User: My target is a DUF424 domain-containing protein from Candidatus Altarchaeales, possibly just one domain of it: MVAACEKSLIGKTFKEGKITLKVTEGFYKGEEISEDKLLELLKKATIANLVGKPVDLAINHNLVDEDGVMEISGIKYAQIFVMK

The starting design is an antibody Fv: VH: EVQLVQSGAEVKKPGASVKVSCKASGYTFKRYAMHWVRQAPGQGLEWIGYIVPYSGFTTYRRKFQGRVTMTADTSTSTVYMELSSLRSEDTAVYYCARNLSPLLLSLELDYWGQGTLVTVSS VL: DVQVTQSPSSLSASVGDRVTITCRSSQSIDPDDPGNSLSWYLHKPGKAPQLLIYEISNRASGVPDRFSGSGSGTDFTLTISSLQPEDFATYYCQQSDILSATFGQGTKVEIK

How does it sit on the target?

Model: The structures I describe, like every gain, loss or unchanged result, are computational estimates rather than measurements. Numbering runs sequentially along each chain.

In CDR-H1, VH Lys30 forms a salt bridge with target Asp67, and VH Arg31 hydrogen-bonds to the backbone of the same acidic loop. VH Val52, Tyr54, Ser55 and Phe57 in CDR-H2 gather around target Phe81. CDR-H3, from VH Pro102 to Leu105, lies across strand residues including target Met70, Tyr77 and Gln79. VL Asp32 and Pro34 meet target Thr24 and Phe27, while VL Ile98 and Leu99 touch target Met1 and Ile47.

User: Is binding lost with VL P34I?

Model: No, it is predicted to be preserved. Proline rests against target Phe27, and isoleucine also reaches Tyr28 and Asn49. The wider contact brings no clear benefit, so the starting design remains the current lead.

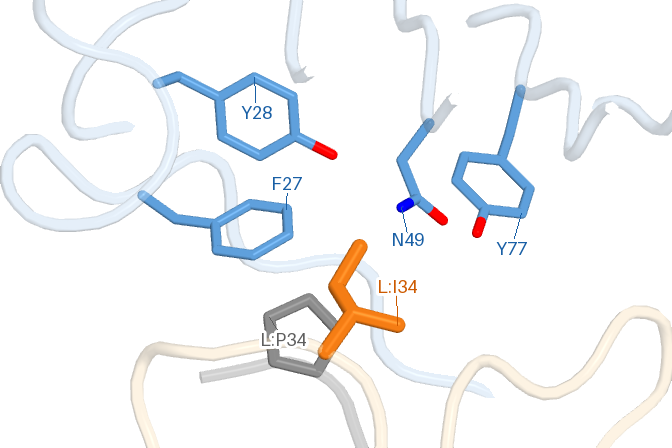
VL P34I is shown with the old side chain in gray, the new one in orange, and target Phe27, Tyr28, Asn49 and Tyr77 in blue. The close-ups each come from a single predicted structure, whose polar contacts are dashed; the text follows the consensus of the predictions, so the two can differ.

User: I'm worried VH Y54T/P102Q might wreck binding. Should I be?

Model: Yes, predicted binding is far worse. VH Tyr54 lies against target Asp67, Gly68 and Phe81 and hydrogen-bonds to the Gln79 backbone, while VH Pro102 touches target Ile19 and Met70. This candidate cannot be placed reliably, so its contacts are unknown. Losing either ring could be responsible.

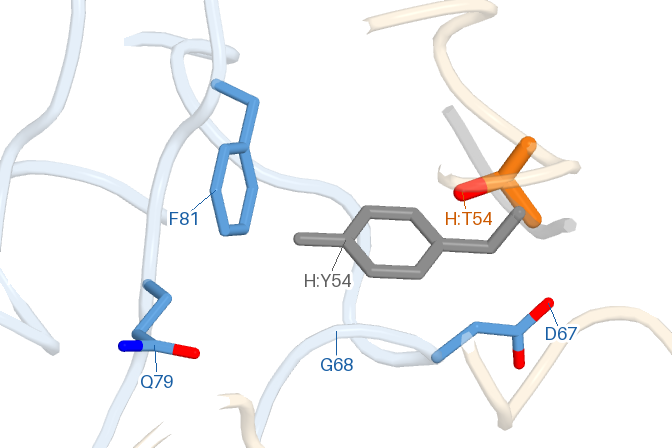
VH Y54T is shown with target Asp67, Gly68, Gln79 and Phe81.

User: What would you anticipate from VH K30R/S55A?

Model: An improvement in predicted binding, making this the current lead. VH Arg30 forms salt bridges with target Asp65 and Asp67, where lysine reaches only Asp67. VH Ala55 touches target Phe81 as serine does. Arginine's broad charged group may suit the acidic loop, and alanine the nonpolar ring, but their contributions cannot be separated.

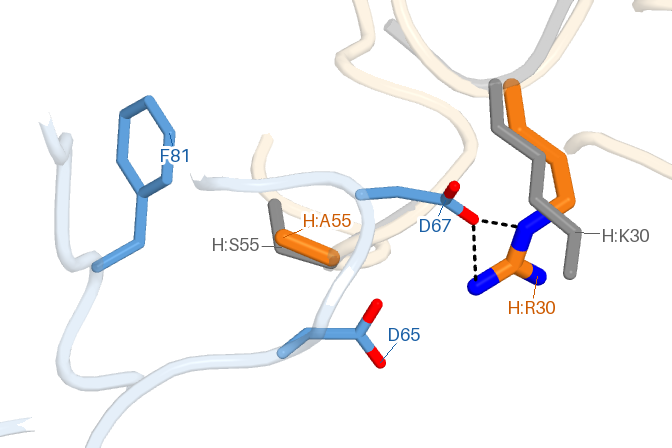
VH K30R/S55A is shown with target Asp65, Asp67 and Phe81.

User: VH F57Y would impair recognition of the target. True?

Model: Not true; modelled recognition stays steady. Either ring sits against target Phe81 and Met83, and the added hydroxyl finds no evident partner. VL Leu99 loses touch with target Ile47. The current lead keeps phenylalanine.

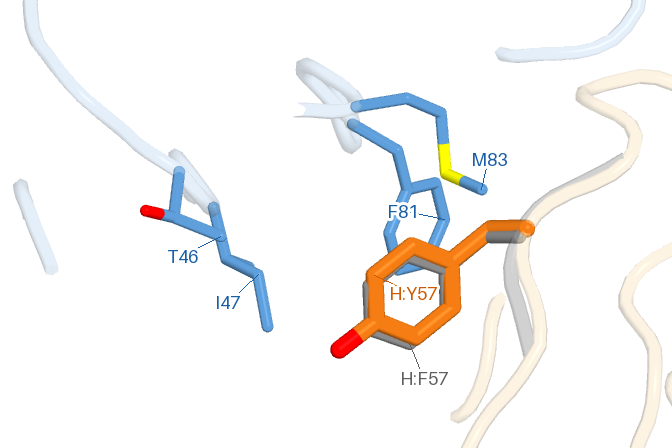
VH F57Y is shown with target Thr46, Ile47, Phe81 and Met83.

User: Does binding drop with VH L100E/VL I29V?

Model: No, it is predicted to rise, and both changes join the current lead. Neither original residue has a lasting target contact. Afterwards VH Glu100 only grazes target Lys18, and VL Val29 still has none.

Elsewhere, VL Glu55 gains a salt bridge to target Lys22 and VH Leu103 a backbone hydrogen bond to target Tyr77, while VH Arg30 loses its bridge to target Asp65. The benefit may be indirect, through loop positioning.

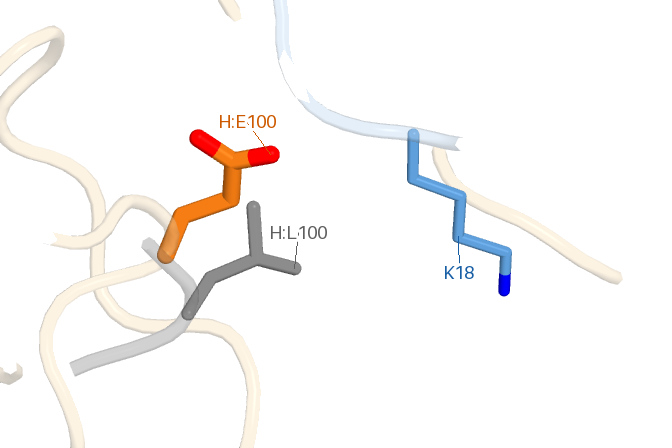
VH L100E is shown with target Lys18.

User: Should I worry about VH R31N/Y54G?

Model: Yes, binding is predicted to worsen sharply. VH Arg31 hydrogen-bonds to the backbone of target Asp67 and Val69, and VH Tyr54 spans from the acidic loop to target Phe81. Neither replacement holds a contact. The antibody shifts, with VH Leu103 leaving target Gly68 and Val69 for Ile19 and Leu21, which suggests that one or both original side chains anchor it.

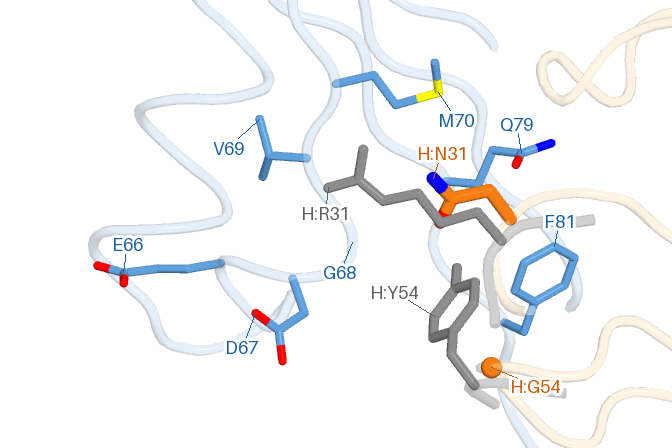
VH R31N/Y54G is shown with target Glu66 through Met70, Gln79 and Phe81.

User: What would you expect of VH P102G/L103P?

Model: A decline in predicted binding. VH Gly102 gives up proline's contacts with target Ile19 and Met70. VH Pro103 still touches target Met70 and Tyr77, but lacks leucine's contacts with Gly68 and Val69 and its backbone hydrogen bonds to Tyr77 and Gln79. Glycine may loosen the loop, and proline has no backbone NH to donate.

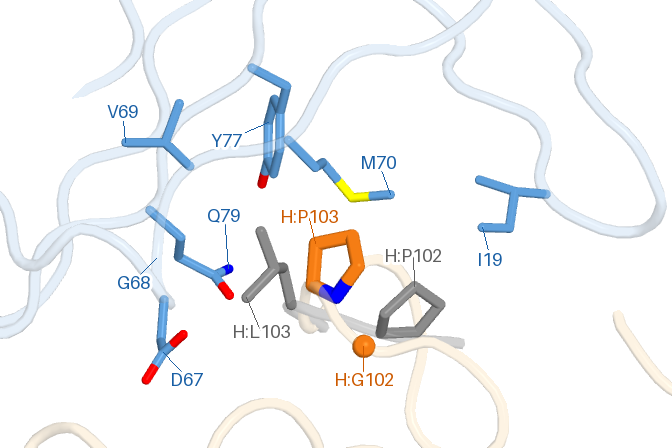
VH P102G/L103P is shown with target Ile19, Asp67 through Met70, Tyr77 and Gln79.

User: VH Y54F/F57L would impair recognition. Is that so?

Model: Yes, computed recognition suffers greatly. VH Phe54 keeps tyrosine's packing but, without the hydroxyl, loses the hydrogen bond to the target Gln79 backbone. VH Leu57 retains target Phe81 and Met83 but not Thr46 and Ile47, which phenylalanine reaches in the current lead. The missing hydroxyl is a plausible cause, though the smaller leucine may share the blame.

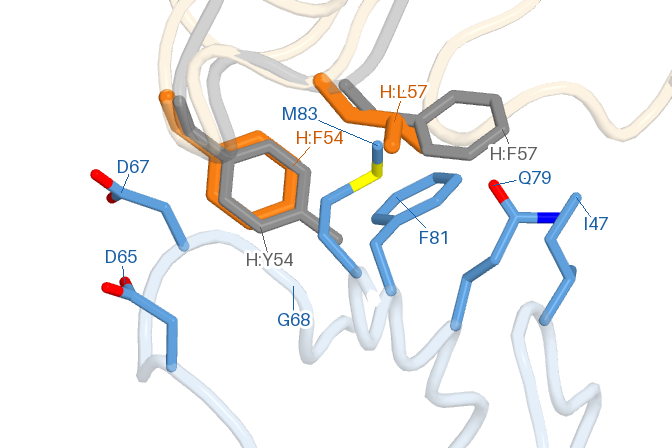
VH Y54F/F57L is shown with target Ile47, Asp65, Asp67, Gly68, Gln79, Phe81 and Met83.

User: Is binding lost with VH L103P alone?

Model: No, it is expected to hold, and the current lead stays as it is. Proline gives up leucine's backbone hydrogen bonds and settles against target Gln79 and Phe81. Other residues may compensate: VH Pro102 gains a backbone hydrogen bond to target Tyr77, and VH Arg31 a salt bridge to target Asp67. This implicates P102G in the earlier pair's decline, at least alongside VH Pro103.

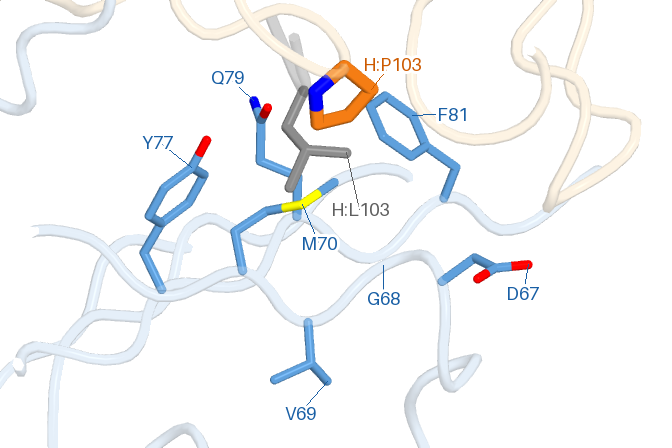
VH L103P is shown with target Asp67 through Met70, Tyr77, Gln79 and Phe81.

User: Is VH L103P/L104G cause for concern?

Model: Yes, predicted binding falls steeply. VH Pro103 touches target Met70, Tyr77 and Gln79. VH Gly104 makes a backbone hydrogen bond to target Gln79 but loses leucine's packing against Gln79 and Phe81. Since L103P alone is tolerated, L104G appears costly in this setting, perhaps by removing nonpolar bulk and loosening the loop.

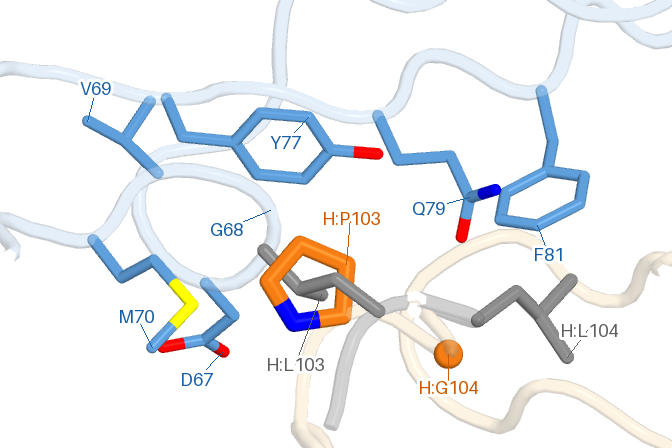
VH L103P/L104G is shown with target Asp67 through Met70, Tyr77, Gln79 and Phe81.

User: What outcome do you anticipate for VH P102V/VL D32L?

Model: Weaker predicted binding. VH Val102 does not maintain proline's contacts with target Ile19 and Met70. VL Leu32 keeps the backbone hydrogen bond to target Thr24 but loses aspartate's packing against Thr24 and Gly26. The salt bridge to target Lys22 also goes. Nonpolar character alone seems insufficient, although either change could drive the loss.

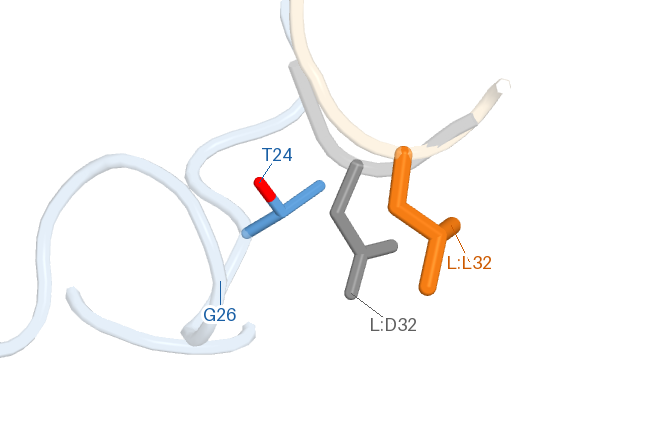
VL D32L is shown with target Thr24 and Gly26.

User: VH Y54E/VL I98T would impair recognition. True or false?

Model: True, and the predicted loss is large. VH Tyr54 normally lies beside target Asp65 and Asp67, and VL Ile98 against target Met1 and Ile47. No dependable arrangement emerges for this candidate. Glutamate might be repelled by the acidic loop, and threonine offers less nonpolar surface, but both explanations are inferences.

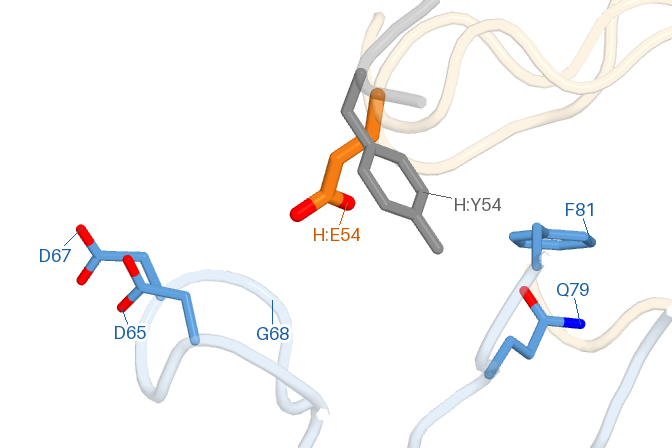
VH Y54E is shown with target Asp65, Asp67, Gly68, Gln79 and Phe81.

User: Does VL D33F cost any binding?

Model: No, predicted binding improves, and this candidate becomes the current lead. Aspartate touches only target Phe27, whereas phenylalanine covers both Gly26 and Phe27 in that helical stretch. VL Asp32 gains a hydrogen bond to the target Gly26 backbone, and VH Arg30 regains its bridge to target Asp65. An aromatic ring probably suits this patch better than a charge does.

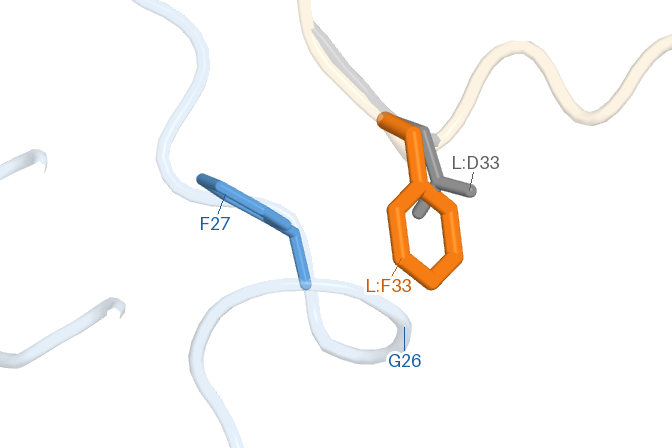
VL D33F is shown with target Gly26 and Phe27.

User: I'm worried about VL D32K/F33Y. Should I be?

Model: Yes, binding is predicted to worsen. VL Lys32 keeps target Thr24 and VL Tyr33 keeps target Phe27, but both lose Gly26, including aspartate's hydrogen bond to its backbone. Lysine's side chain cannot accept such a bond, which may matter, though tyrosine's effect is not isolated.

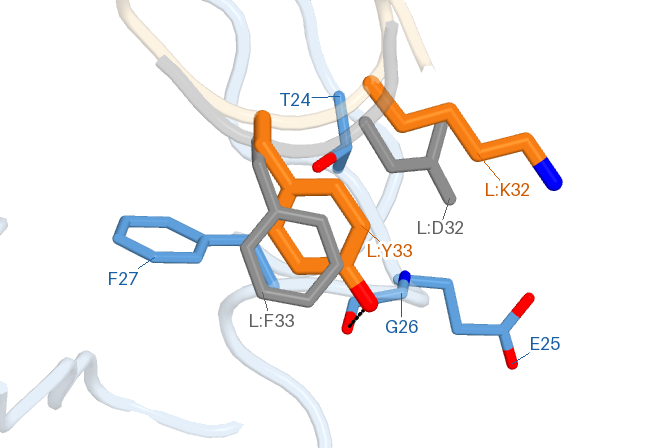
VL D32K/F33Y is shown with target Thr24 through Phe27.

User: How would you expect VH V52Y to affect binding?

Model: The prediction is a decline. Tyrosine touches target Phe81 as valine does, but VH Tyr54 loses that contact and trades its hydrogen bond with the target Gln79 backbone for one with the Asp65 backbone. The larger residue seems to crowd its neighbour out of place.

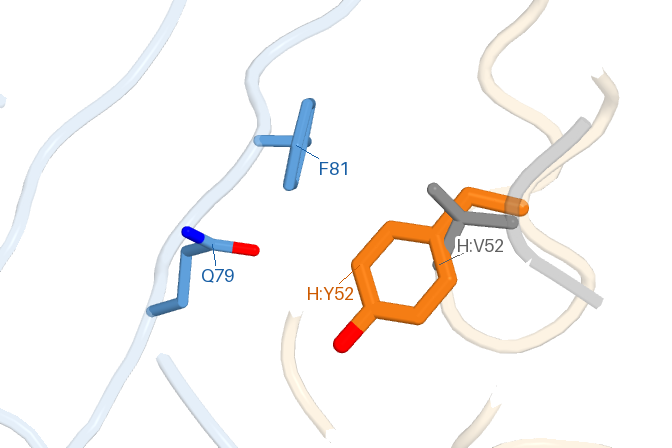
VH V52Y is shown with target Gln79 and Phe81.

User: VH L103Q would impair recognition. True?

Model: True, modelled recognition weakens. Glutamine hydrogen-bonds to the backbone of target Asp67 and Gly68, but loses leucine's contact with Val69 and its backbone bonds to Tyr77 and Gln79. Proline loses those too without a penalty, so the likelier cost is burying a polar amide beside target Met70 and Tyr77.

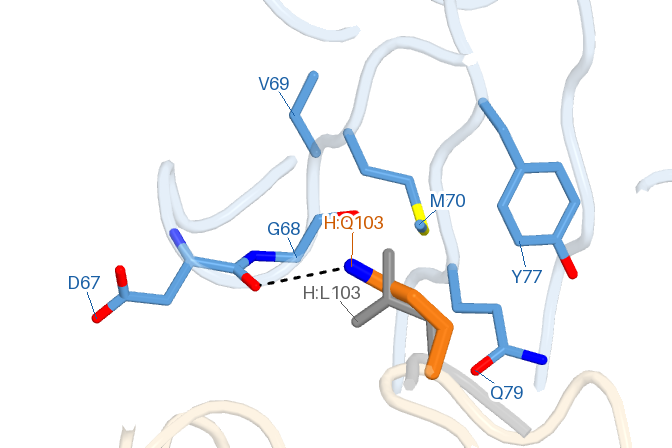
VH L103Q is shown with target Asp67 through Met70, Tyr77 and Gln79.

User: Is binding lost with VH L104F/VL F33T?

Model: Yes, predicted binding declines. VH Phe104 keeps leucine's contacts with target Gln79 and Phe81, but VH Tyr54 and Ala55 both lose Phe81, suggesting crowding. VL Thr33 touches target Phe27 without covering Gly26, and VL Asp32 loses its hydrogen bond there. Either site could account for the result.

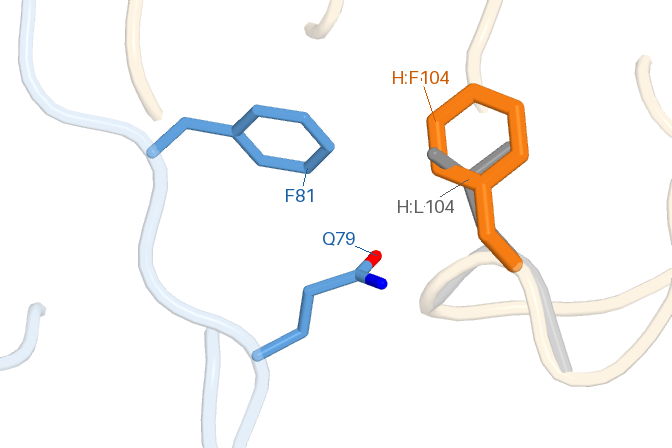
VH L104F is shown with target Gln79 and Phe81.

User: Which design comes out best overall?

Model: The one carrying VH K30R/S55A/L100E and VL I29V/D33F: VH: EVQLVQSGAEVKKPGASVKVSCKASGYTFRRYAMHWVRQAPGQGLEWIGYIVPYAGFTTYRRKFQGRVTMTADTSTSTVYMELSSLRSEDTAVYYCARNESPLLLSLELDYWGQGTLVTVSS VL: DVQVTQSPSSLSASVGDRVTITCRSSQSVDPDFPGNSLSWYLHKPGKAPQLLIYEISNRASGVPDRFSGSGSGTDFTLTISSLQPEDFATYYCQQSDILSATFGQGTKVEIK

It is predicted to bind far better than the starting design, with moderate confidence in the modelled interface.

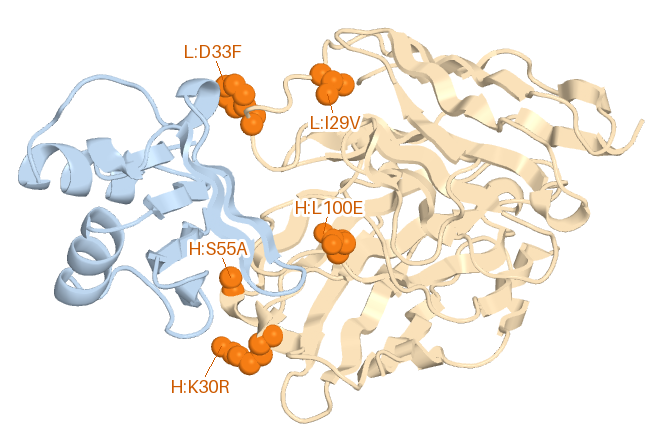
The whole final complex is shown with the target in pale blue, the binder in pale orange, and side chains that differ from the start as orange spheres.

User: What does this target want from a binder?

Model: The predictions favor arginines at VH 30 and 31 facing the acidic loop around target Asp67, and tyrosine at VH 54 linking that loop to target Gln79 and Phe81. Every candidate replacing this tyrosine fares far worse, though each carries a second change. Around target Phe81, they favor compact residues at VH 52 and 55, phenylalanine or tyrosine at VH 57, and leucine at VH 104.

Over target Ile19, Met70 and Tyr77, they favor VH Pro102 followed by a nonpolar residue, either leucine or proline. At target Thr24 to Phe27, the preferred pairing is VL Asp32 for hydrogen bonding and VL Phe33 for aromatic packing. VH Glu100 and VL Val29 are worth keeping together, although their own contacts do not explain the benefit.

The predictions argue against glycine at VH 102 or 104, at least beside VH Pro103, against glutamine at VH 103, and against extra bulk that pushes VH Tyr54 away from target Phe81.